The target is the Mu-like prophage protein gp16 from Rhodobacterales, or possibly one domain of it. Its binding site spans helical surfaces and adjoining loops, mixing acidic side chains with aliphatic and aromatic ones. The binder is an antibody Fv. All structures and binding effects here are predictions, obtained by scoring modelled interfaces, and none is measured.

Target sequence: MSLTKPQYAVMAIARKKLGMSDDEYRSALTLIADVTSTTELDQEGFEAMMGYFEWRGFVPEKAKGPNYGKRPGMASFAQLELIRTLWSEYTDRKGDEASLTKWLERTFKITSPRFLTMTDARKAITALKAMKSRAA

Starting design: VH: EVQLVESGGGLVQPGGSLRLSCAASGFPLSVRSMHWVRQAPGKGLEWVGAISRNLGRINYADSVKGRFTISADTSKNTAYLQMNSLRAEDTAVYYCARRPVGLRGVGIYYWGQGTLVTVSS VL: DIQMTQSPSSLSASVGDRVTITCRASQVIYFGLAWYQQKPGKAPKLLIYAISKLQSGVPSRFSGSGSGTDFTLTISSLQPEDFATYYCQQSYSRKYTFGQGTKVEIK

Predicted complex (target, then binder):
Amino acid sequence: MSLTKPQYAVMAIARKKLGMSDDEYRSALTLIADVTSTTELDQEGFEAMMGYFEWRGFVPEKAKGPNYGKRPGMASFAQLELIRTLWSEYTDRKGDEASLTKWLERTFKITSPRFLTMTDARKAITALKAMKSRAA
Amino acid sequence: EVQLVESGGGLVQPGGSLRLSCAASGFPLSVRSMHWVRQAPGKGLEWVGAISRNLGRINYADSVKGRFTISADTSKNTAYLQMNSLRAEDTAVYYCARRPVGLRGVGIYYWGQGTLVTVSS
Amino acid sequence: DIQMTQSPSSLSASVGDRVTITCRASQVIYFGLAWYQQKPGKAPKLLIYAISKLQSGVPSRFSGSGSGTDFTLTISSLQPEDFATYYCQQSYSRKYTFGQGTKVEIK
């Protein structure tokens, strides 16, 4: 079974982030997955290559927190991810979803990011940018 | 348990032919590559060639290319080395070998016991 | 083809000695290097894969290092069972090649 489009994209991202030349990448395909091109990979070969990339230090980018889906009037996933990024930056990478939730409780009187409205998400983004600027 | 057993070695005259077999057990031959490595008496290891499972890709060392043919019969879980136009310098113990998938596959972990081929008048 | 050159071709050593064997590739082989031990009448035994990774069941006195074209196998304290021939091998190319071997003998 060939790879999906997202799987091909992750392969390309990993190769770029690790700075692998064409020769190095083809060698890894041969050594790790016993194939000569990315298009020959099966699912086991993909998992083996991901294990190799992670061994080299590749960390796949992933969402910082939950996606609550489409909810009219509520913060979009994009707004939540920006808030999570700003929180991470403000807290010098020490903050997490739990600490963000406590800040949202104190500031917007909600018990979870799930309940943040679109309007309050805009306010949160503005506030976090100001907080980051003052902490600098 | 992975096992590899070579057979078919023996004495043959120069210019003759011989077919070696590598019976595999503990894994399907169709899912991974198989390698042939030889060692002349008192000499070092020499890679002979390999058959990859993907697209039937086969590679040979220059010293044997055109004379040796690697094949496999997946229904018998057996790889073959057909050796033609044999020369005295082909005298060696012939091993079949396999590497695991993943990072550990950078090394050849699985080896058979070897089978001796003697090319002599 | 990628040539693999080992040095020395043979050496004599005593039990307890530190032994170093070098291997040079004719071009960069990245992580595609392995080391093997072979005793007479036996198939080669994998010691080290990917330059420095110790195969399961291999004693910790064996170690591998190097990068680019220059690689080293070290035995920190030679034991009686370590008298054997050692080979490096590249698998970066589709055509694998071995070094010529290093015979380690009793002094």

Heavy and light chain residues carry the prefixes H: and L:, while target residues have none. Numbering is sequential along each chain. Each step modifies the best design so far and is compared with it.

What happens when L:F31S, L:S91Q and L:Y92F are made together? L:Phe31 packs against Ala28, Leu31, Ile32 and Tyr52, L:Ser91 grazes Leu31, and L:Tyr92 rests on Ser27. The variant is inferior by the score and has no reliable binding pose. Losing the ring at L:31 plausibly strips a hydrophobic patch of its cover, though the other swaps may contribute.

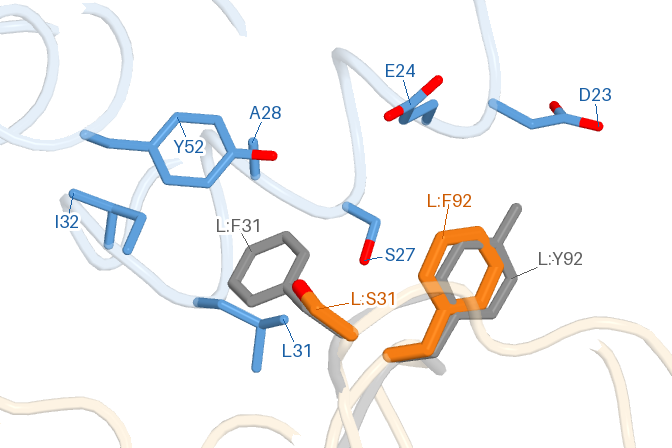
L:F31S and L:Y92F near Ser27, Leu31, Ile32 and Tyr52, with old side chains gray, new ones orange and target residues blue. Dashes in these pictures mark polar contacts in a single prediction; a bond that most other predictions lack is treated as absent in the text.

How does L:G32D fare, where the glycine just brushes Leu31? It is inferior by the score, and its placement is uncertain. A carboxylate probably fits poorly so close to a leucine, where it would lose water without gaining a partner.

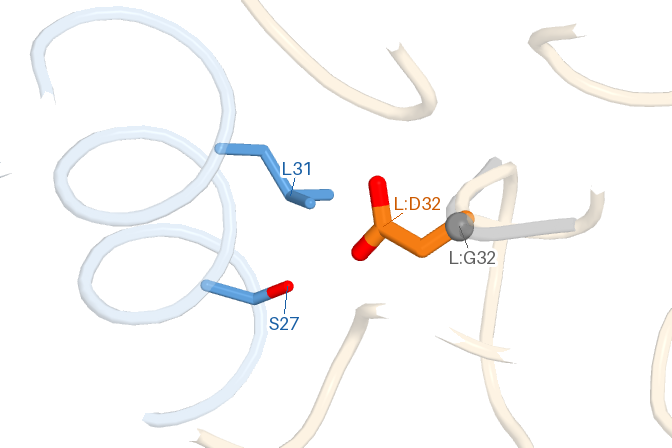
L:G32D beside Ser27 and Leu31.

What about H:S33D, H:V101F and L:F31Y? H:Ser33 hydrogen-bonds to Asp34, H:Val101 lightly touches Ile32, Glu44 and Ala48, and L:Phe31 covers the patch around Leu31. By the score, the combination is inferior. No dependable pose emerges. An aspartate facing Asp34 may be repelled, and phenylalanine may crowd H:101, but neither is tested alone.

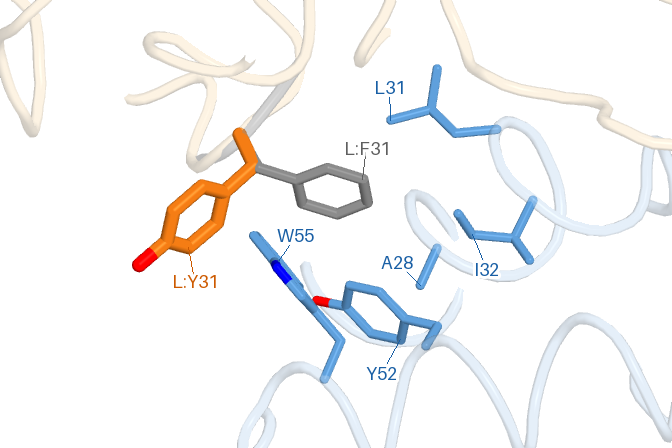
L:F31Y near Leu31, Ile32, Tyr52 and Trp55.

What follows from H:R99G with H:G102A? H:Arg99 hydrogen-bonds to the backbone of Thr30 and Leu31 and forms a salt bridge with Asp34, while H:Gly102 makes a backbone-to-backbone hydrogen bond with Ile32. The pair is inferior by the score, with no convincing pose. Glycine cannot replace arginine's side-chain bonds, and the added methyl may disturb the backbone pairing.

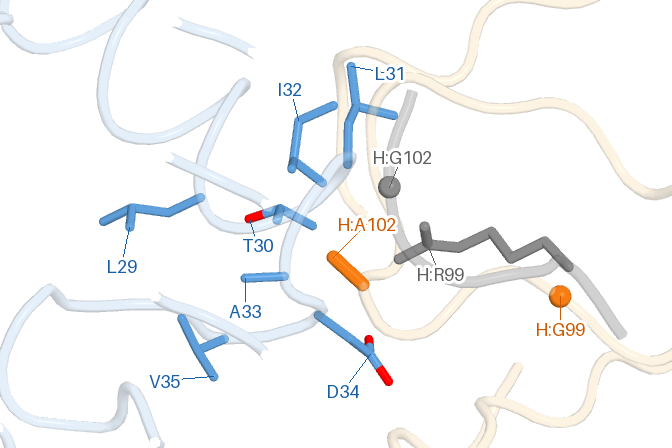
H:R99G and H:G102A near Thr30, Leu31, Ile32 and Asp34.

How do H:V31S and L:S91L compare? H:Val31 has no consistent target contact, and L:Ser91 only skims Leu31. This design is superior by the score, and both swaps are kept. Contacts at the two positions change little, but L:Phe31 now also reaches Trp55. A subtle repositioning may be responsible, though the contacts do not show which swap matters.

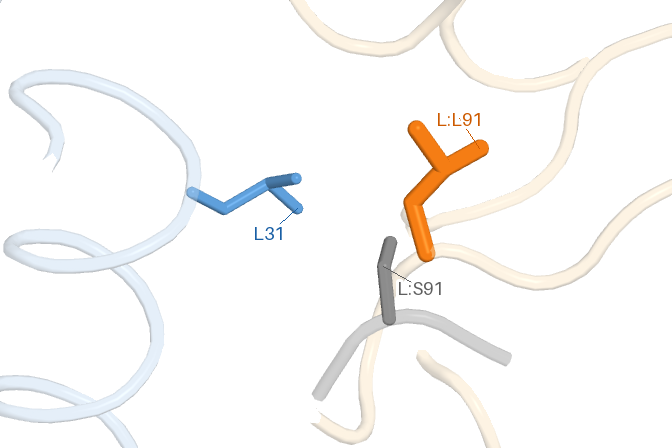
L:S91L beside Leu31.

What does H:G102I do at the glycine whose backbone pairs with Ile32? It is far inferior by the score, and the complex cannot be modelled with confidence. This single swap suggests that the close backbone approach needs glycine's small size or its flexibility.

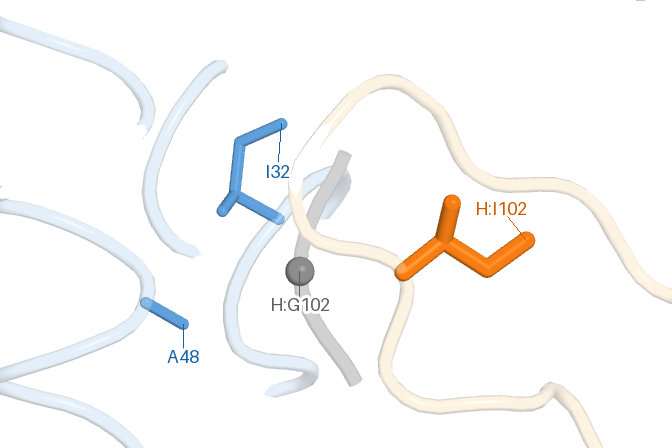
H:G102I near Ile32 and Ala48.

What comes of H:N54I, H:G102D and H:G105H? H:Asn54 grazes Glu40, H:Gly102 bonds to Ile32, and H:Gly105 brushes Leu31. The result is inferior by the score. H:Ile54 packs on Val35 and H:Arg99 gains a bond to the Ile32 backbone, but neither replacement for glycine holds a steady contact, and H:Leu103 leaves Trp55. The CDR-H3 loop seems to have been displaced.

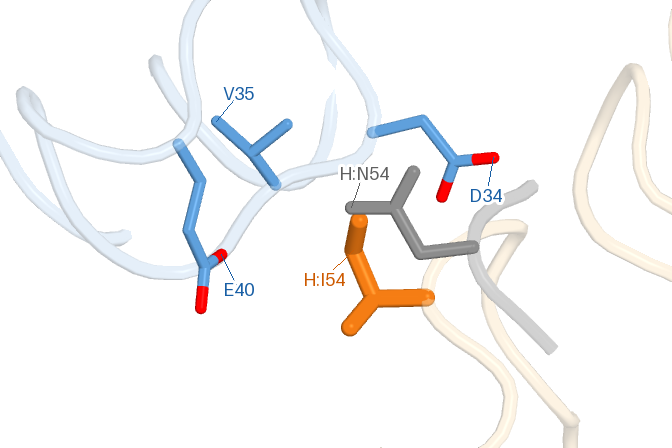
H:N54I near Asp34, Val35 and Glu40.

What is the effect of H:L103R with L:G32R? H:Leu103 lies against Trp55, and L:Gly32 sits at the edge of Leu31. By the score this variant is far inferior, and it lacks a trustworthy pose. Both swaps bring long, charged side chains to hydrophobic surface, so either could be the cause.

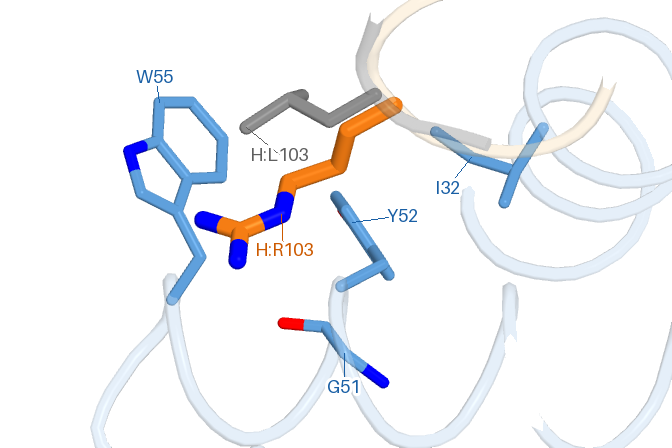
H:L103R near Ile32, Tyr52 and Trp55.

How does H:V106L do, given that the valine packs on Leu31? It is about level by the score and is not kept. Leucine reaches Ile32 too, and L:Tyr92 gains a hydrogen bond to Asp23. However, L:Phe31 loses Ile32 and H:Ser33 loses its backbone bond to Asp34, so gains and losses appear to cancel.

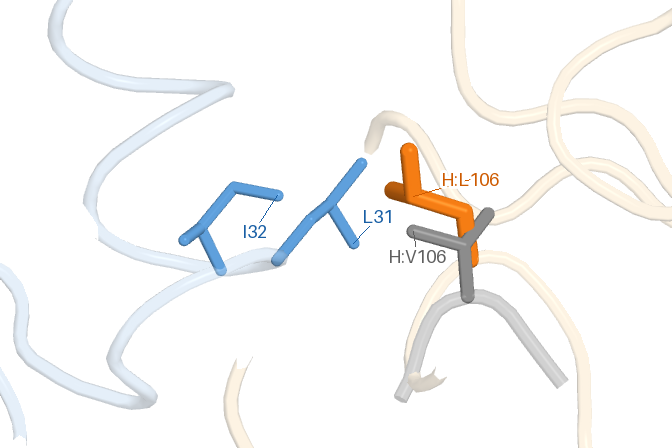
H:V106L beside Leu31 and Ile32.

Where do H:S33T, H:G105V and L:Y96F lead? H:Ser33 has a backbone hydrogen bond to Asp34, while H:Gly105 and L:Tyr96 lightly touch Leu31 and Thr30, respectively. The set is inferior by the score, leaving the binding pose unresolved. Branched side chains may crowd H:33 or H:105, but the contacts cannot settle this.

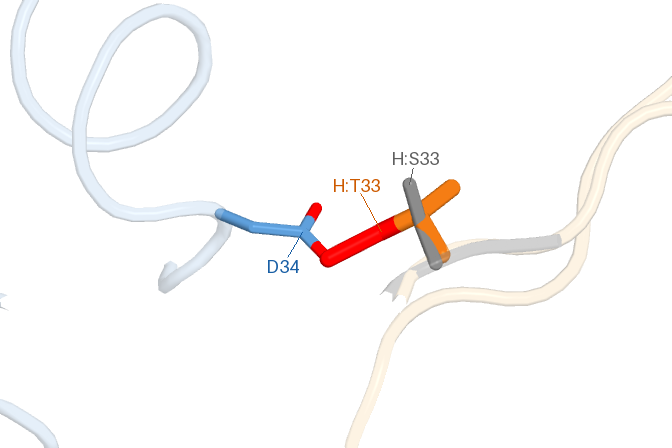
H:S33T beside Asp34.

What about H:R99V, H:G102Q and L:R94P? H:Arg99 engages Thr30, Leu31 and Asp34, H:Gly102 pairs with Ile32, and L:Arg94 has no lasting contact. The design is far inferior by the score, with no credible pose. Replacing both CDR-H3 anchors is the likeliest explanation, although proline could also reshape CDR-L3.

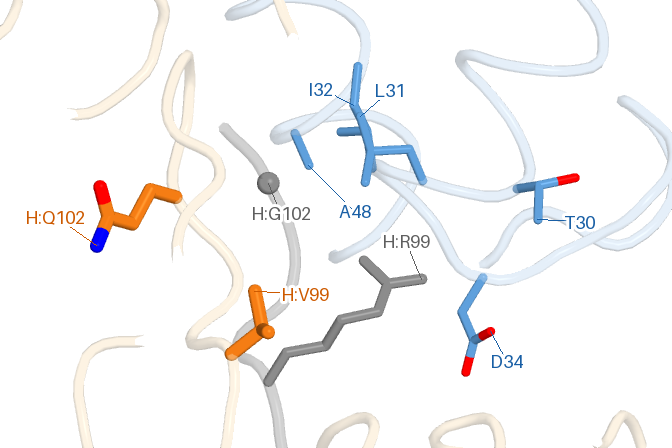
H:R99V and H:G102Q near Thr30, Leu31, Ile32 and Asp34.

What does H:V101L change, where valine now packs on Glu44? The swap is superior by the score and is carried forward. Leucine keeps Glu44 and adds Ala33. Its extra reach probably fills a small gap between them.

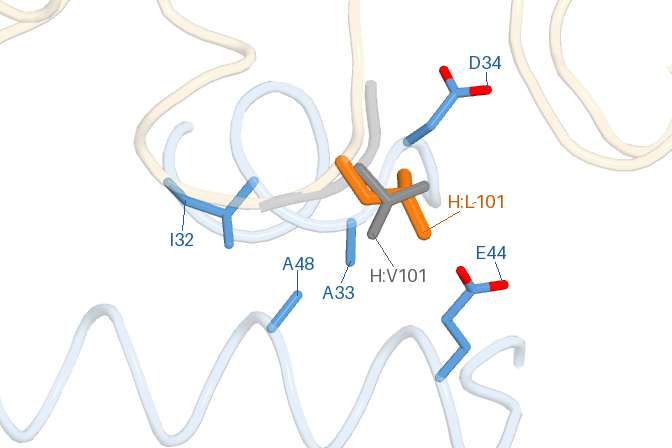
H:V101L near Ala33, Glu44 and Ala48.

How do H:V106L, L:F31Y and L:K53I fare together? H:Val106 packs on Leu31, L:Phe31 contacts Ala28, Leu31, Ile32, Tyr52 and Trp55, and L:Lys53 grazes Trp55. By the score the trio is superior, and all are kept. H:Leu106 covers Leu31 and Ile32, while L:Tyr31 lies against Tyr52, Trp55 and Arg56 and hydrogen-bonds to that arginine. L:Ile53 and L:Ala50 pack on Trp55, and L:Tyr30 and L:Tyr92 gain bonds to Asp23, although L:Arg94 loses Thr30. The leucine may take over surface that the aromatic ring vacates, which would explain why it made little difference alone. No single swap can be credited.

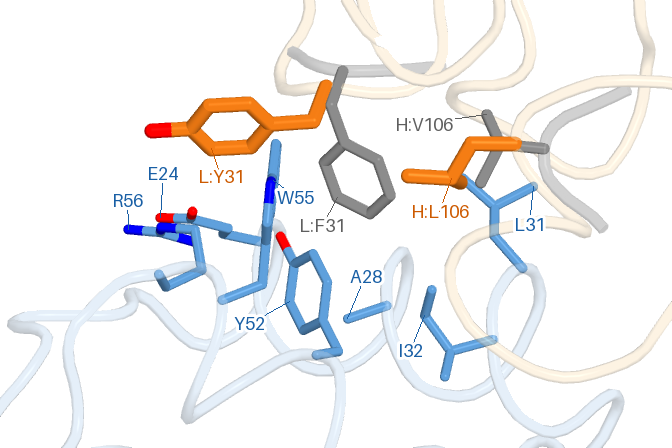
L:F31Y and H:V106L near Leu31, Ile32, Tyr52, Trp55 and Arg56.

What results from H:L103I and L:Y96F? H:Leu103 rests on Trp55, and L:Tyr96 now packs on Leu31. The two designs are roughly tied by the score, so neither swap is kept. Isoleucine adds Tyr52, and phenylalanine retains Leu31. Both presumably preserve the hydrophobic packing that matters here.

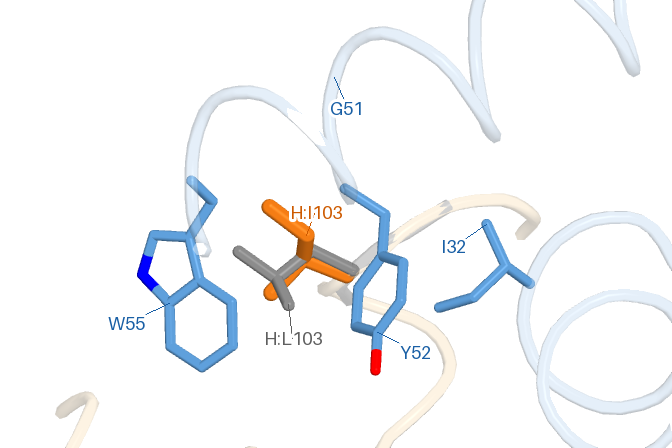
H:L103I near Tyr52 and Trp55.

How about H:S52I with L:Y30R? H:Ser52 brushes Asp34, while L:Tyr30 hydrogen-bonds to Asp23 and packs on Glu24. This pair is inferior by the score. H:Ile52 makes only glancing contacts. L:Arg30 forms a salt bridge with Glu24 but sits near the like-charged Arg56. The Asp23 bonds from L:30 and L:Tyr92 disappear, as does L:Tyr92's packing on Ser27. Around Asp34, H:Ser33 and H:Arg99 gain bonds while H:Arg53 loses one. Repulsion and lost tyrosine contacts may outweigh the new salt bridges.

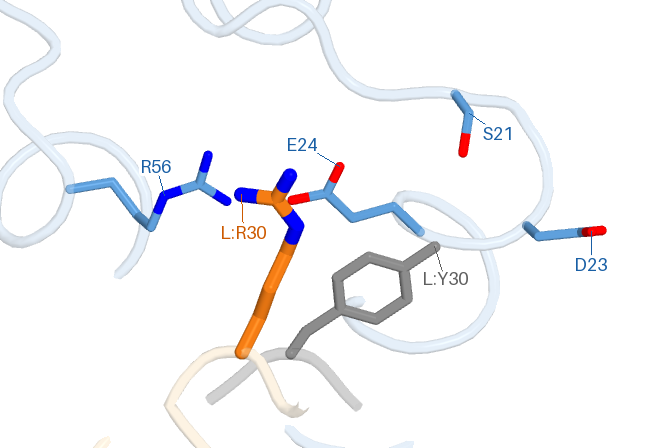
L:Y30R near Asp23, Glu24 and Arg56.

What do H:L55G, H:P100D and H:L103I bring? H:Leu55 and H:Pro100 have no steady target contact, and H:Leu103 packs on Trp55. The design is superior by the score, and all three swaps stay. H:Ile103 again adds Tyr52, H:Asp100 just touches Leu31, and H:Gly55 stays clear of the target. Since the isoleucine was earlier part of a tie, the other swaps may help through loop shape, but the contacts do not explain the gain.

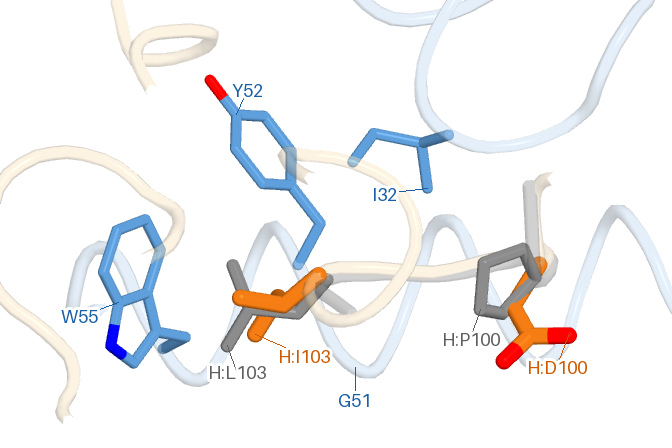
H:L103I and H:P100D, with Ile32, Tyr52 and Trp55.

What happens with H:S52Y, H:R99K and L:Y30R? H:Ser52 grazes Asp34, H:Arg99 bonds to the Thr30 and Leu31 backbone, and L:Tyr30 engages Asp23 and Glu24. By the score, the variant is inferior. H:Tyr52 packs on Thr30, Asp34 and Thr36. H:Lys99 keeps Leu31 and forms a salt bridge with Asp34 but drops the Thr30 bond. L:Arg30 again pairs with Glu24 close to Arg56. H:Ser33 gains bonds to Asp34, H:Arg53 and H:Arg57 each lose one, and H:Ile103 leaves Tyr52. Repulsion and disturbed backbone bonding are plausible causes, though neither is isolated.

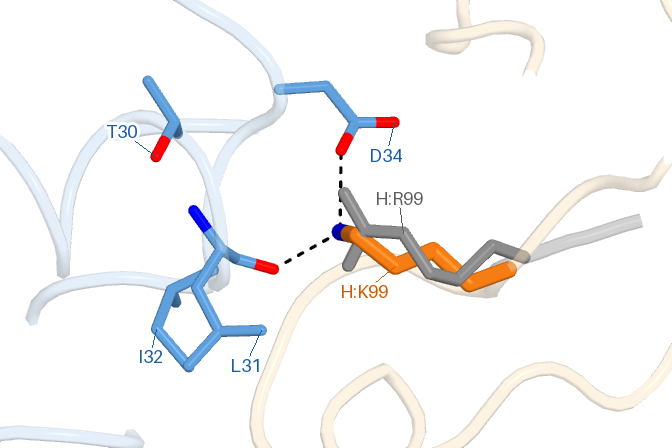
H:R99K near Thr30, Leu31 and Asp34.

The best design overall carries H:V31S, H:L55G, H:P100D, H:V101L, H:L103I, H:V106L, L:F31Y, L:K53I and L:S91L. It is far superior to the start by the score, and its interface is predicted with confidence.

Final design: VH: EVQLVESGGGLVQPGGSLRLSCAASGFPLSSRSMHWVRQAPGKGLEWVGAISRNGGRINYADSVKGRFTISADTSKNTAYLQMNSLRAEDTAVYYCARRDLGIRGLGIYYWGQGTLVTVSS VL: DIQMTQSPSSLSASVGDRVTITCRASQVIYYGLAWYQQKPGKAPKLLIYAISILQSGVPSRFSGSGSGTDFTLTISSLQPEDFATYYCQQLYSRKYTFGQGTKVEIK

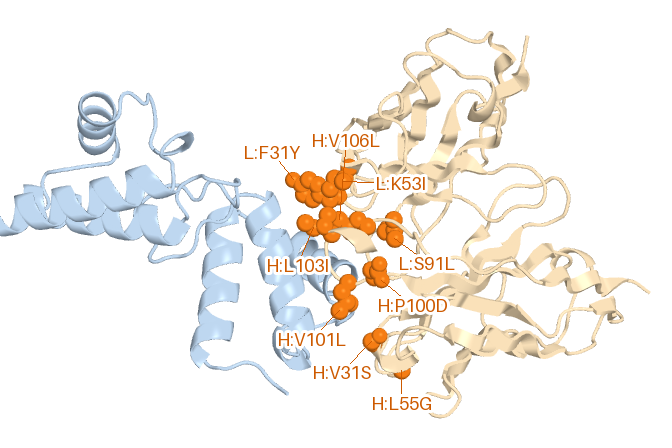
The whole final complex, with the target pale blue, the binder pale orange and side chains that differ from the start as orange spheres.

For this target, the predictions favor a CDR-H3 that grips exposed backbone, with arginine at H:99 bonding to Thr30 and Leu31 and glycine at H:102 pairing with Ile32. Around these anchors they favor nonpolar packing: leucine at H:101 against Ala33 and Glu44, leucine at H:106 over Leu31 and Ile32, and isoleucine or leucine at H:103 against Trp55. A tyrosine at L:31 and an isoleucine at L:53 add to the cover on Trp55. At the acidic edges, the favored design uses H:Arg32, H:Arg53 and H:Arg57 to meet Glu44, Asp42 and Asp34, and tyrosines at L:30 and L:92 to bond to Asp23.

The predictions argue most clearly against bulk at H:102 and aspartate at L:32. With less certainty, because the swaps came in groups, they also discourage replacing H:Arg99 or H:Ser33, removing the ring at L:31, putting arginine at H:103 or L:32, and placing a positive charge at L:30 beside Arg56.